Mutating a nanobody against an MmgE/PrpD family protein

The target was an MmgE/PrpD family protein from Pseudomonadaceae, possibly a single domain of it.

Target sequence: MQFDPNTAIVKAVELTTAHLTKPDMQLLQSLADQYAASSVPPTVMAHLYGAVIAIGALTVEAIKAAGCSSQLGAILDGCLRDGEVMYLAFDSTGPFVEGLEEFDW

Starting nanobody, numbered sequentially along the chain: QVQLAESGGGLVQAGGSLRLSCAASGRTSDLFVMGWFRQAPGKERDFVAGILVLLGSTYYADSVKGRFTITRDNYKNTLYLQMDSLKPEDTAVYYCKGFYYDSDYYSLDYVWGQGTLVTVSS

A model of the two together, with the target as the first chain:
Amino acid sequence: MQFDPNTAIVKAVELTTAHLTKPDMQLLQSLADQYAASSVPPTVMAHLYGAVIAIGALTVEAIKAAGCSSQLGAILDGCLRDGEVMYLAFDSTGPFVEGLEEFDW
Amino acid sequence: QVQLAESGGGLVQAGGSLRLSCAASGRTSDLFVMGWFRQAPGKERDFVAGILVLLGSTYYADSVKGRFTITRDNYKNTLYLQMDSLKPEDTAVYYCKGFYYDSDYYSLDYVWGQGTLVTVSS
């Protein structure tokens, strides 16, 4: 049996970290660190050049309650509203999206 | 389960101070993220300040940064919001929100407090 990746594709959104404020990136990194310090299964993962968020209503609410920017909140809401996005990734080499503000940090 | 109860709201003159408290009871060791939100008449609930319970990192809305301070007393399981240099624009019902790990469902869940009214007169 050969592995066919099309049997296990999920929908993800990838964006540049330039669409995050510096506090947004710090928040995502700190939240990922808190998951690592706990027994809570992680839905926010961070690395040197970005972060990955498993999209779900409770995770989005927790990120907002930790104090994300209005733009990050709007991006998260858009991913939830889509209904099929499983992951949102931010990467320093990720694509830019017209209409989103870009931050220099 | 976790229950939250706010207190400390009231009427204060512009430039004054108040301290809000949010007492947590129940399975408080499962708290993960806590925050303060506020709702002015005719508006949505807006984020004010947040804290990561385990690591202690704090975050603030730009409109309150430098004036408000969020803290948590782990022994009393009480979240605080120290509000200094109050402005009429700070008038709102202030809500505490807590996210906790629900081991029965292996996921986070949340709870709101009932709210406490802050009125800042000019």
């Amino acid at each position: 049996m050969q592995f066919d990746p099309n049997t296990a594709i999920v929908k993800a959104v990838e964006l540049t970290t330039a669409h995050l404020t510096k506090p947004d990136m710090q928040l995502l990194q700190s939240l990922a660190d808190q998951y690592a310090a706990s027994s809570v299964p992680p839905t926010v993962m961070a690395h040197l050049y970005g972060a990955v968020i498993a999209i779900g209503a409770l995770t989005v609410e927790a990120i907002k309650a930790a104090g994300c920017s209005s733009q990050l909140g709007a991006i998260l809401d858009g991913c939830l509203r889509d209904g099929e996005v499983m992951y949102l990734a931010f990467d320093s080499t990720g694509p830019f999206v017209e209409g989103l503000e870009e931050f220099d940090w | 389960q976790v229950q939250l109860a706010e207190s400390g709201g009231g009427l204060v003159q512009a430039g004054g101070s108040l301290r809000l408290s949010c007492a947590a009871s129940g399975r408080t060791s499962d708290l993960f993220v806590m925050g303060w939100f506020r709702q002015a008449p005719g508006k949505e609930r807006d984020f004010v300040a947040g804290i990561l319970v385990l690591l202690g990192s704090t975050y603030y809305a730009d409109s309150v940064k430098g004036r408000f301070t969020i803290t948590r007393d782990n022994y009393k399981n009480t979240l605080y919001l120290q509000m200094d240099s109050l402005k009429p624009e700070d008038t709102a019902v202030y809500y505490c929100k807590g996210f906790y790990y629900d081991s029965d469902y292996y996921s986070l869940d949340y709870v709101w407090g009932q709210g406490t009214l802050v009125t800042v007169s000019s």

All structures and outcomes were computed rather than measured, with effects on binding judged from predicted complexes.

In step 1, with F32R + Y101E + Y106F, predicted affinity for the target fell sharply. The variant could not be placed reliably on the target. In the starting design, F32 in CDR1 had rested against target Q34, Y35 and V40, and Y101 in CDR3 against target V40 and P41, while Y106 only grazed target P41. Putting two charges on this largely nonpolar surface was a plausible cause, though the mutations were not tested separately.

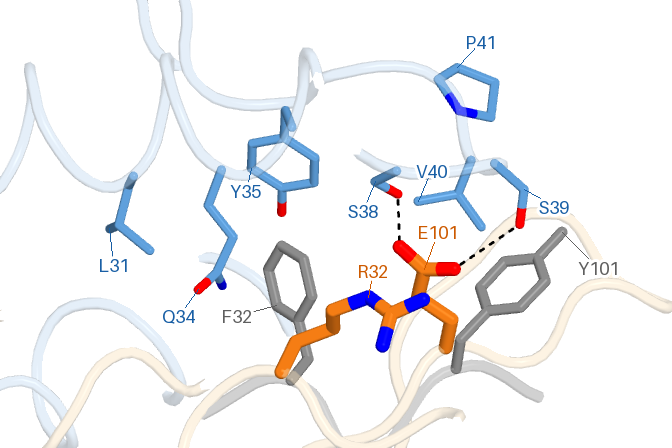
F32R and Y101E near target Q34, Y35, V40 and P41, with old side chains gray, new ones orange and target residues blue. In every panel, a dashed line is a polar contact in that particular model; the text counts only contacts that most of the models share.

In step 2, L52I + S57D + Y59R, all in CDR2, made the nanobody a better predicted binder. I52 kept the leucine's contacts with target S30 and L31 and added Q34 and A66. D57 took over the hydrogen bond to target S30 from Y59, while R59 bonded to the backbone of target P23 and lay along L27, A66 and G67. Binder F32, V53 and L55 lost backbone hydrogen bonds to target Q34, but the broader packing may have outweighed this. The variant became the parent sequence, the best design so far and the basis for further mutations.

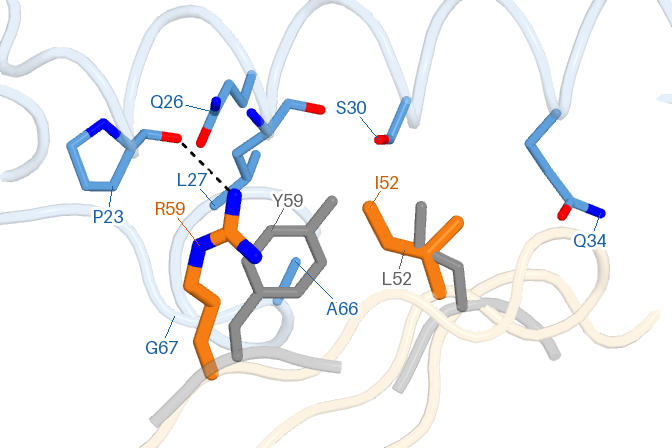
Y59R and L52I near target P23, L27, S30, Q34 and A66.

In step 3, given Y101T + S103E in CDR3, the nanobody was expected to bind far better. T101 kept the contact with target V40 but gave up P41, which binder Y106 now covered. E103 formed a hydrogen bond to target S39, where the serine had made no steady contact, and binder F32 and L55 regained their backbone bonds to target Q34. The smaller threonine may have let CDR3 settle more comfortably against this target loop. Both mutations entered the parent sequence.

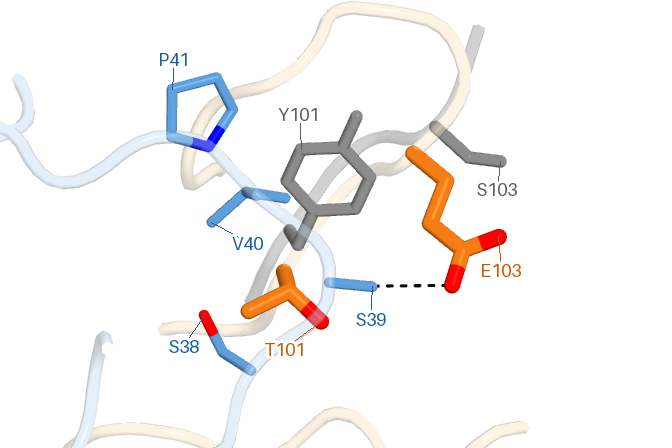
Y101T and S103E beside target S38, S39, V40 and P41.

In step 4, when F32I + L54F + S107K were made, modelled binding was badly compromised. I32 still touched target Q34 and Y35 but lacked the backbone hydrogen bond to Q34. F54 in CDR2 reproduced the leucine's contacts, and K107 in CDR3 was as peripheral as the serine. An isoleucine may fit against target Y35 less well than a flat phenyl ring, but the modest contact changes did not fully explain the loss.

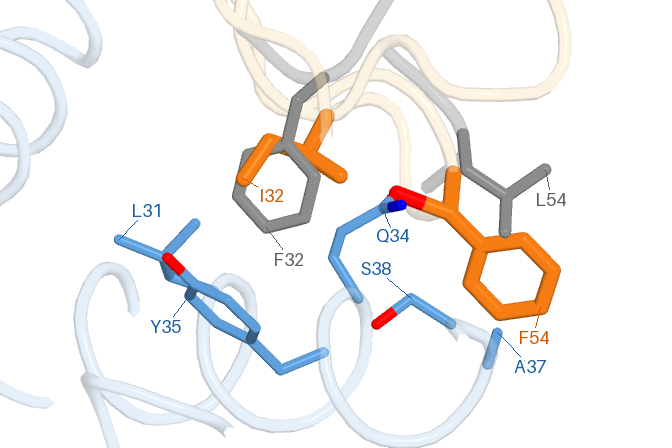
F32I and L54F near target Q34, Y35, A37 and S38.

In step 5, the K97Y + Y106K variant was predicted to reduce affinity greatly. K97 in CDR3 had formed a salt bridge with target E61. The uncharged tyrosine could not replace it, and instead lay against target A65 and bonded to its backbone. K106 still touched target P41, so the lost charge pair was the likelier cause.

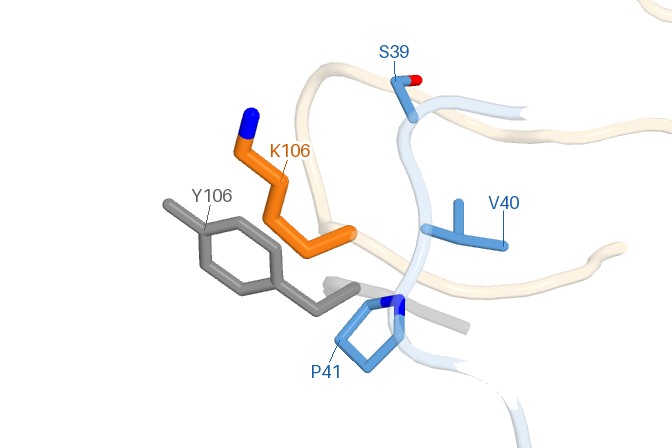
Y106K beside target S39, V40 and P41.

In step 6, with I52L + R59Y, predicted affinity decreased. Both mutations restored starting residues. Y59 covered target L27, A66 and G67 as the arginine had, with its hydrogen bond going to the backbone of L27 instead of P23. L52, however, lost target Q34 and A66, which suggested that isoleucine's branching suited this site better.

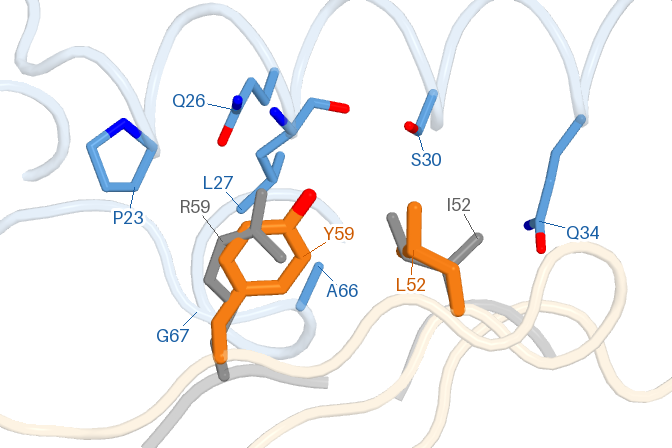
R59Y and I52L near target P23, L27, S30, Q34 and A66.

In step 7, L55I + E103R left predicted binding about the same, and the parent sequence was kept. I55 in CDR2 retained the backbone hydrogen bond to target Q34 and touched S30, D33 and Q34. R103 lost the hydrogen bond to target S39. Since even a charge reversal was tolerated, that bond seemed dispensable, unless the isoleucine had compensated.

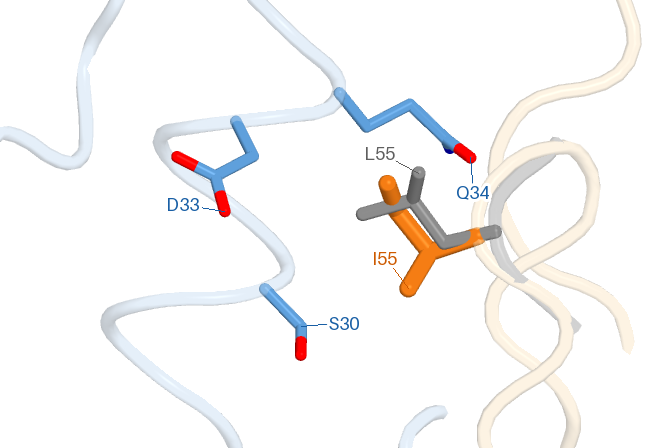
L55I beside target S30, D33 and Q34.

In step 8, given R59Y + Y106K, the nanobody was expected to bind much as before, so neither mutation was retained. Y59 lay across target P23, L27, A66 and G67 and bonded to the L27 backbone. K106 maintained the contact with target P41, as a lysine's hydrocarbon stem can. This result pointed further toward K97Y as the cause of the loss in step 5, and toward I52L in step 6.

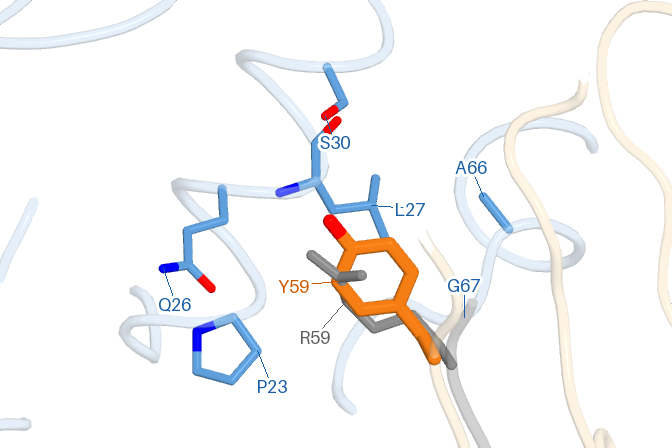
R59Y near target P23, L27, A66 and G67.

In step 9, when G50S + L55V were made in CDR2, modelled binding was essentially untouched. S50 gained a hydrogen bond to the backbone of target A66, and V55 kept its backbone bond to target Q34 while shifting from S30 to D33 and Q34. Meanwhile, binder V33 and I52 lost their contacts with target A65 and A66, respectively, and binder F32 lost its bond to target Q34. Gains and losses may have cancelled, and the parent sequence stayed.

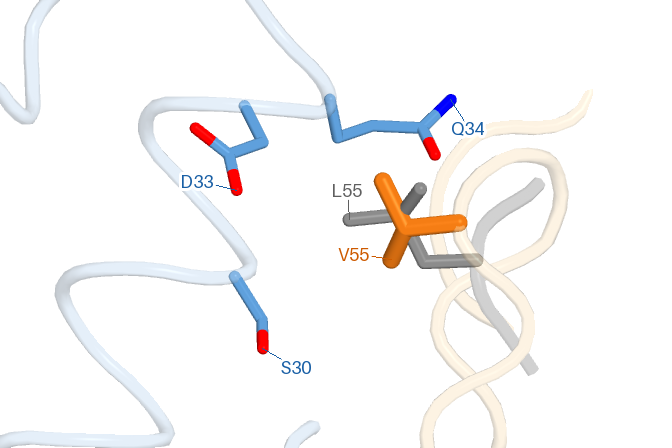
L55V beside target S30, D33 and Q34.

In step 10, the R59Y + T101L variant was predicted to reduce affinity severely. L101 reached target Y35 as well as V40, but Y59 touched only target A66 and G67, and binder L55 lost its backbone bond to target Q34. As R59Y had been tolerated in step 8, the leucine was the main suspect. Its bulk may have shifted the nanobody at the expense of CDR2.

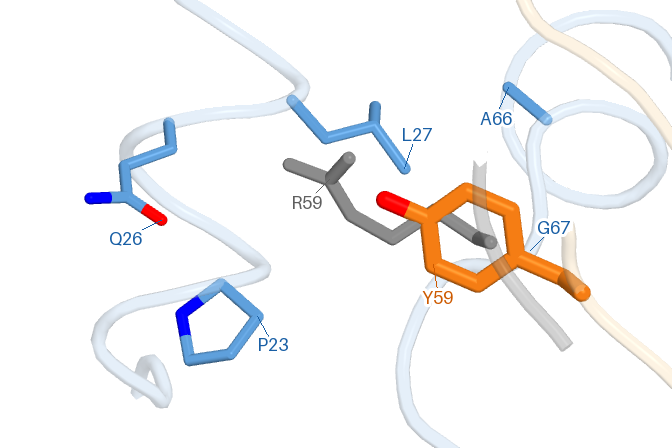
R59Y near target P23, L27, A66 and G67.

In step 11, with E103S + S107G, predicted affinity stayed about level, and the parent sequence was unchanged. S103 gave up the hydrogen bond to target S39, and G107, like the serine before it, only skimmed target V40. Both positions seemed to lie at the tolerant rim of the interface. Because restoring S103 cost so little here, Y101T looked the likelier source of the gain in step 3.

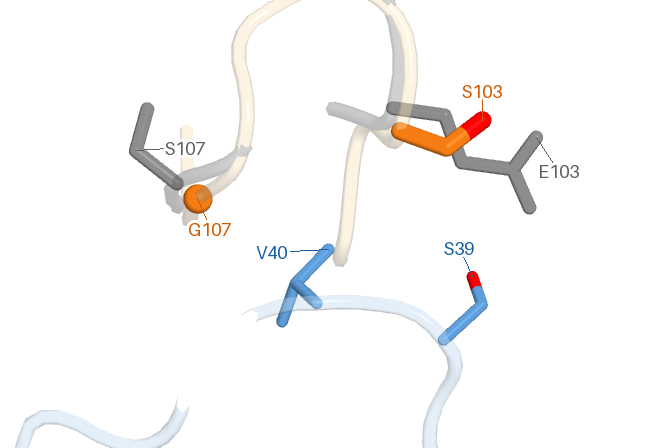
E103S and S107G beside target S39 and V40.

In step 12, G35R + R59S made the nanobody a far worse predicted binder. No dependable complex emerged. G35 in CDR1 had sat just within reach of target A65, probably leaving little room for an arginine. A serine at 59 was also probably too short to span target P23, L27, A66 and G67. Either mutation could have been responsible.

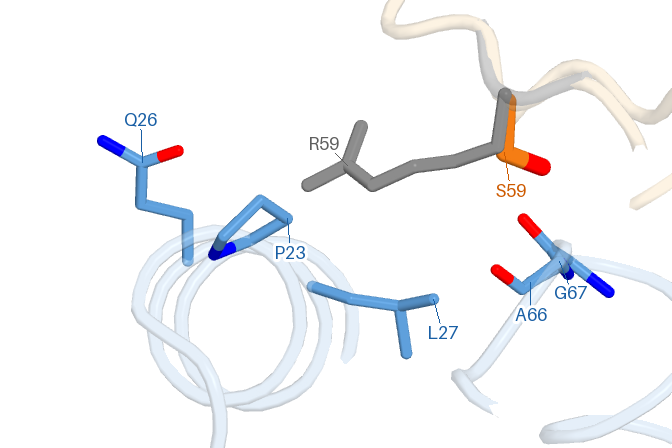
R59S laid onto the parent sequence's pose, near target P23, L27, A66 and G67.

In step 13, given I52L + R59Y + T101I, the nanobody was expected to bind worse. L52 again lost target Q34 and A66, and Y59 made no hydrogen bond. I101 left target V40 and only brushed S38 and S39, while binder E103 lost its hold on target S39. The outcome resembled that of step 6, so the isoleucine at 101 showed no clear benefit, and no clear cost of its own.

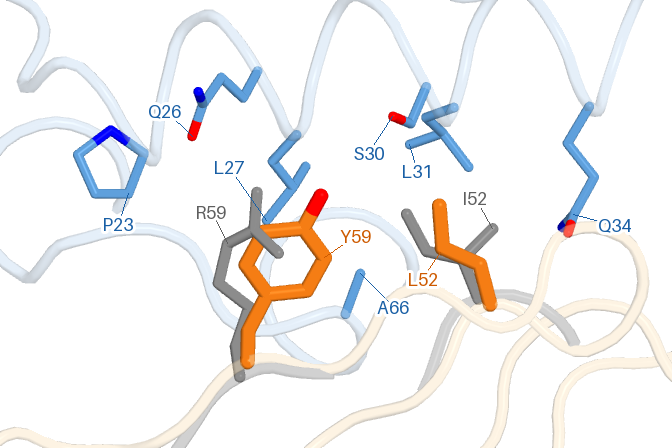
R59Y and I52L near target L27, S30, L31, Q34 and A66.

In step 14, when F32W + Y106D were made, modelled binding was heavily compromised. W32 touched target L31, V44 and A62 in addition to Q34 and Y35, and bonded to the L31 backbone in place of Q34. D106 stayed against target P41, but binder I52 lost target A66 and binder L55 lost its bond to target Q34. The larger ring may have disturbed the fit, or the aspartate may have been unwelcome beside a nonpolar proline.

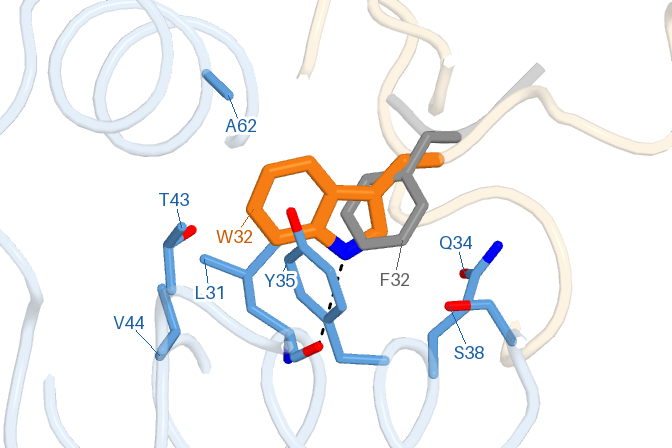
F32W near target L31, Q34, Y35, V44 and A62.

In step 15, the F32H + L54F variant was predicted to lower affinity steeply. H32 gained a hydrogen bond to target Y35, but binder positions 32, 54 and 55 all lost their backbone bonds to target Q34. The polar histidine may have been a poor substitute for phenylalanine. L54F had also been present in step 4, however, so it could have contributed to both losses.

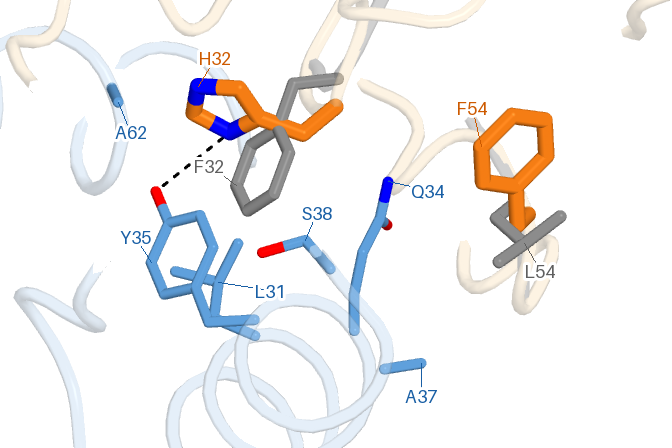
F32H and L54F near target L31, Q34, Y35 and S38.

In step 16, with L55S + R59Y, predicted affinity increased. S55 largely withdrew from the target, giving up its backbone bond to Q34. Y59 spanned target P23, L27, A66 and G67 and bonded to the L27 backbone. Binder I52 traded target Q34 for L27, and binder L54 gained target D33. Y59 had made the same contacts in step 8 without a gain, so the small serine may have helped by letting its neighbors settle closer. This variant became the parent sequence.

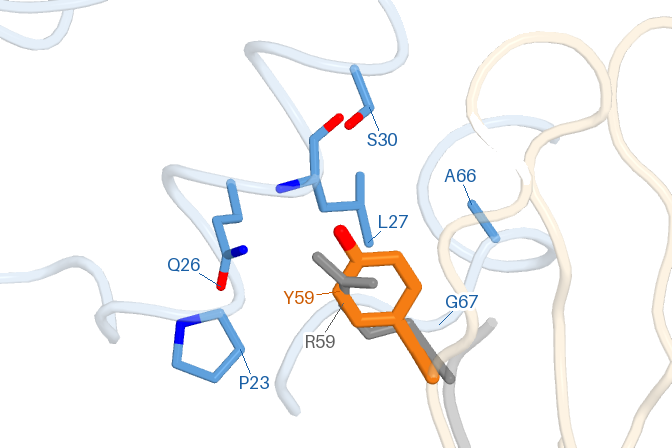
R59Y near target P23, L27, S30, A66 and G67.

In step 17, I52R + Y59F made the nanobody a much poorer predicted binder. The variant had no trustworthy placement on the target. I52 had been nestled among target L27, S30, L31 and A66, a mostly nonpolar site ill suited to a long, charged arginine. F59 also lacked the hydroxyl that had bonded to the target L27 backbone, and the two effects could not be separated.

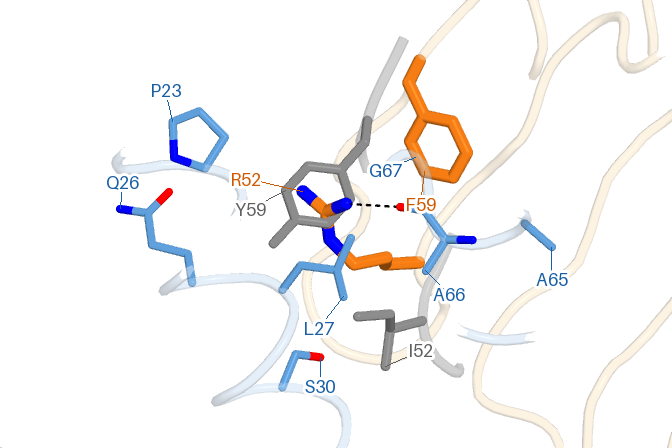
Y59F and I52R near target P23, L27, S30 and A66.

The best design overall was that of step 16, predicted to bind far better than the start and with a confidently modelled interface. It carried L52I + L55S + S57D + Y101T + S103E, with position 59 back to tyrosine.

Final sequence: QVQLAESGGGLVQAGGSLRLSCAASGRTSDLFVMGWFRQAPGKERDFVAGIIVLSGDTYYADSVKGRFTITRDNYKNTLYLQMDSLKPEDTAVYYCKGFYTDEDYYSLDYVWGQGTLVTVSS

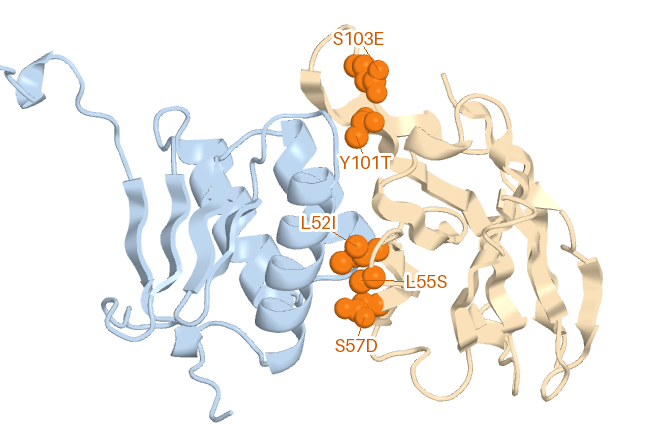
The whole final complex, with the target pale blue, the binder pale orange and side chains that differ from the start as orange spheres.

Overall, the predictions favored close, mostly nonpolar packing against the target's helices. Binder V33, F37, F47 and F99 covered the patch around target A65 and A66. The adjoining surface at target L27 and L31 suited isoleucine at binder position 52 and a long side chain able to hydrogen bond, tyrosine or arginine, at 59. Around target Q34 and Y35, the favored binder residues were F32 and L54. The main polar contacts joined binder K97 to target E61, binder D57 to target S30, and the binder L54 backbone to target Q34. Small residues did best at binder positions 55 and 101, the latter beside target V40, while 103 appeared tolerant.

The predictions disfavored variants that put arginine at binder positions 32, 35 or 52, otherwise replaced F32, enlarged L54 or T101, or removed the K97 salt bridge, although each of these changes was seen only in combination with others. Extra contacts or hydrogen bonds did not by themselves improve predicted binding, and the fit of the surrounding loops seemed to matter more.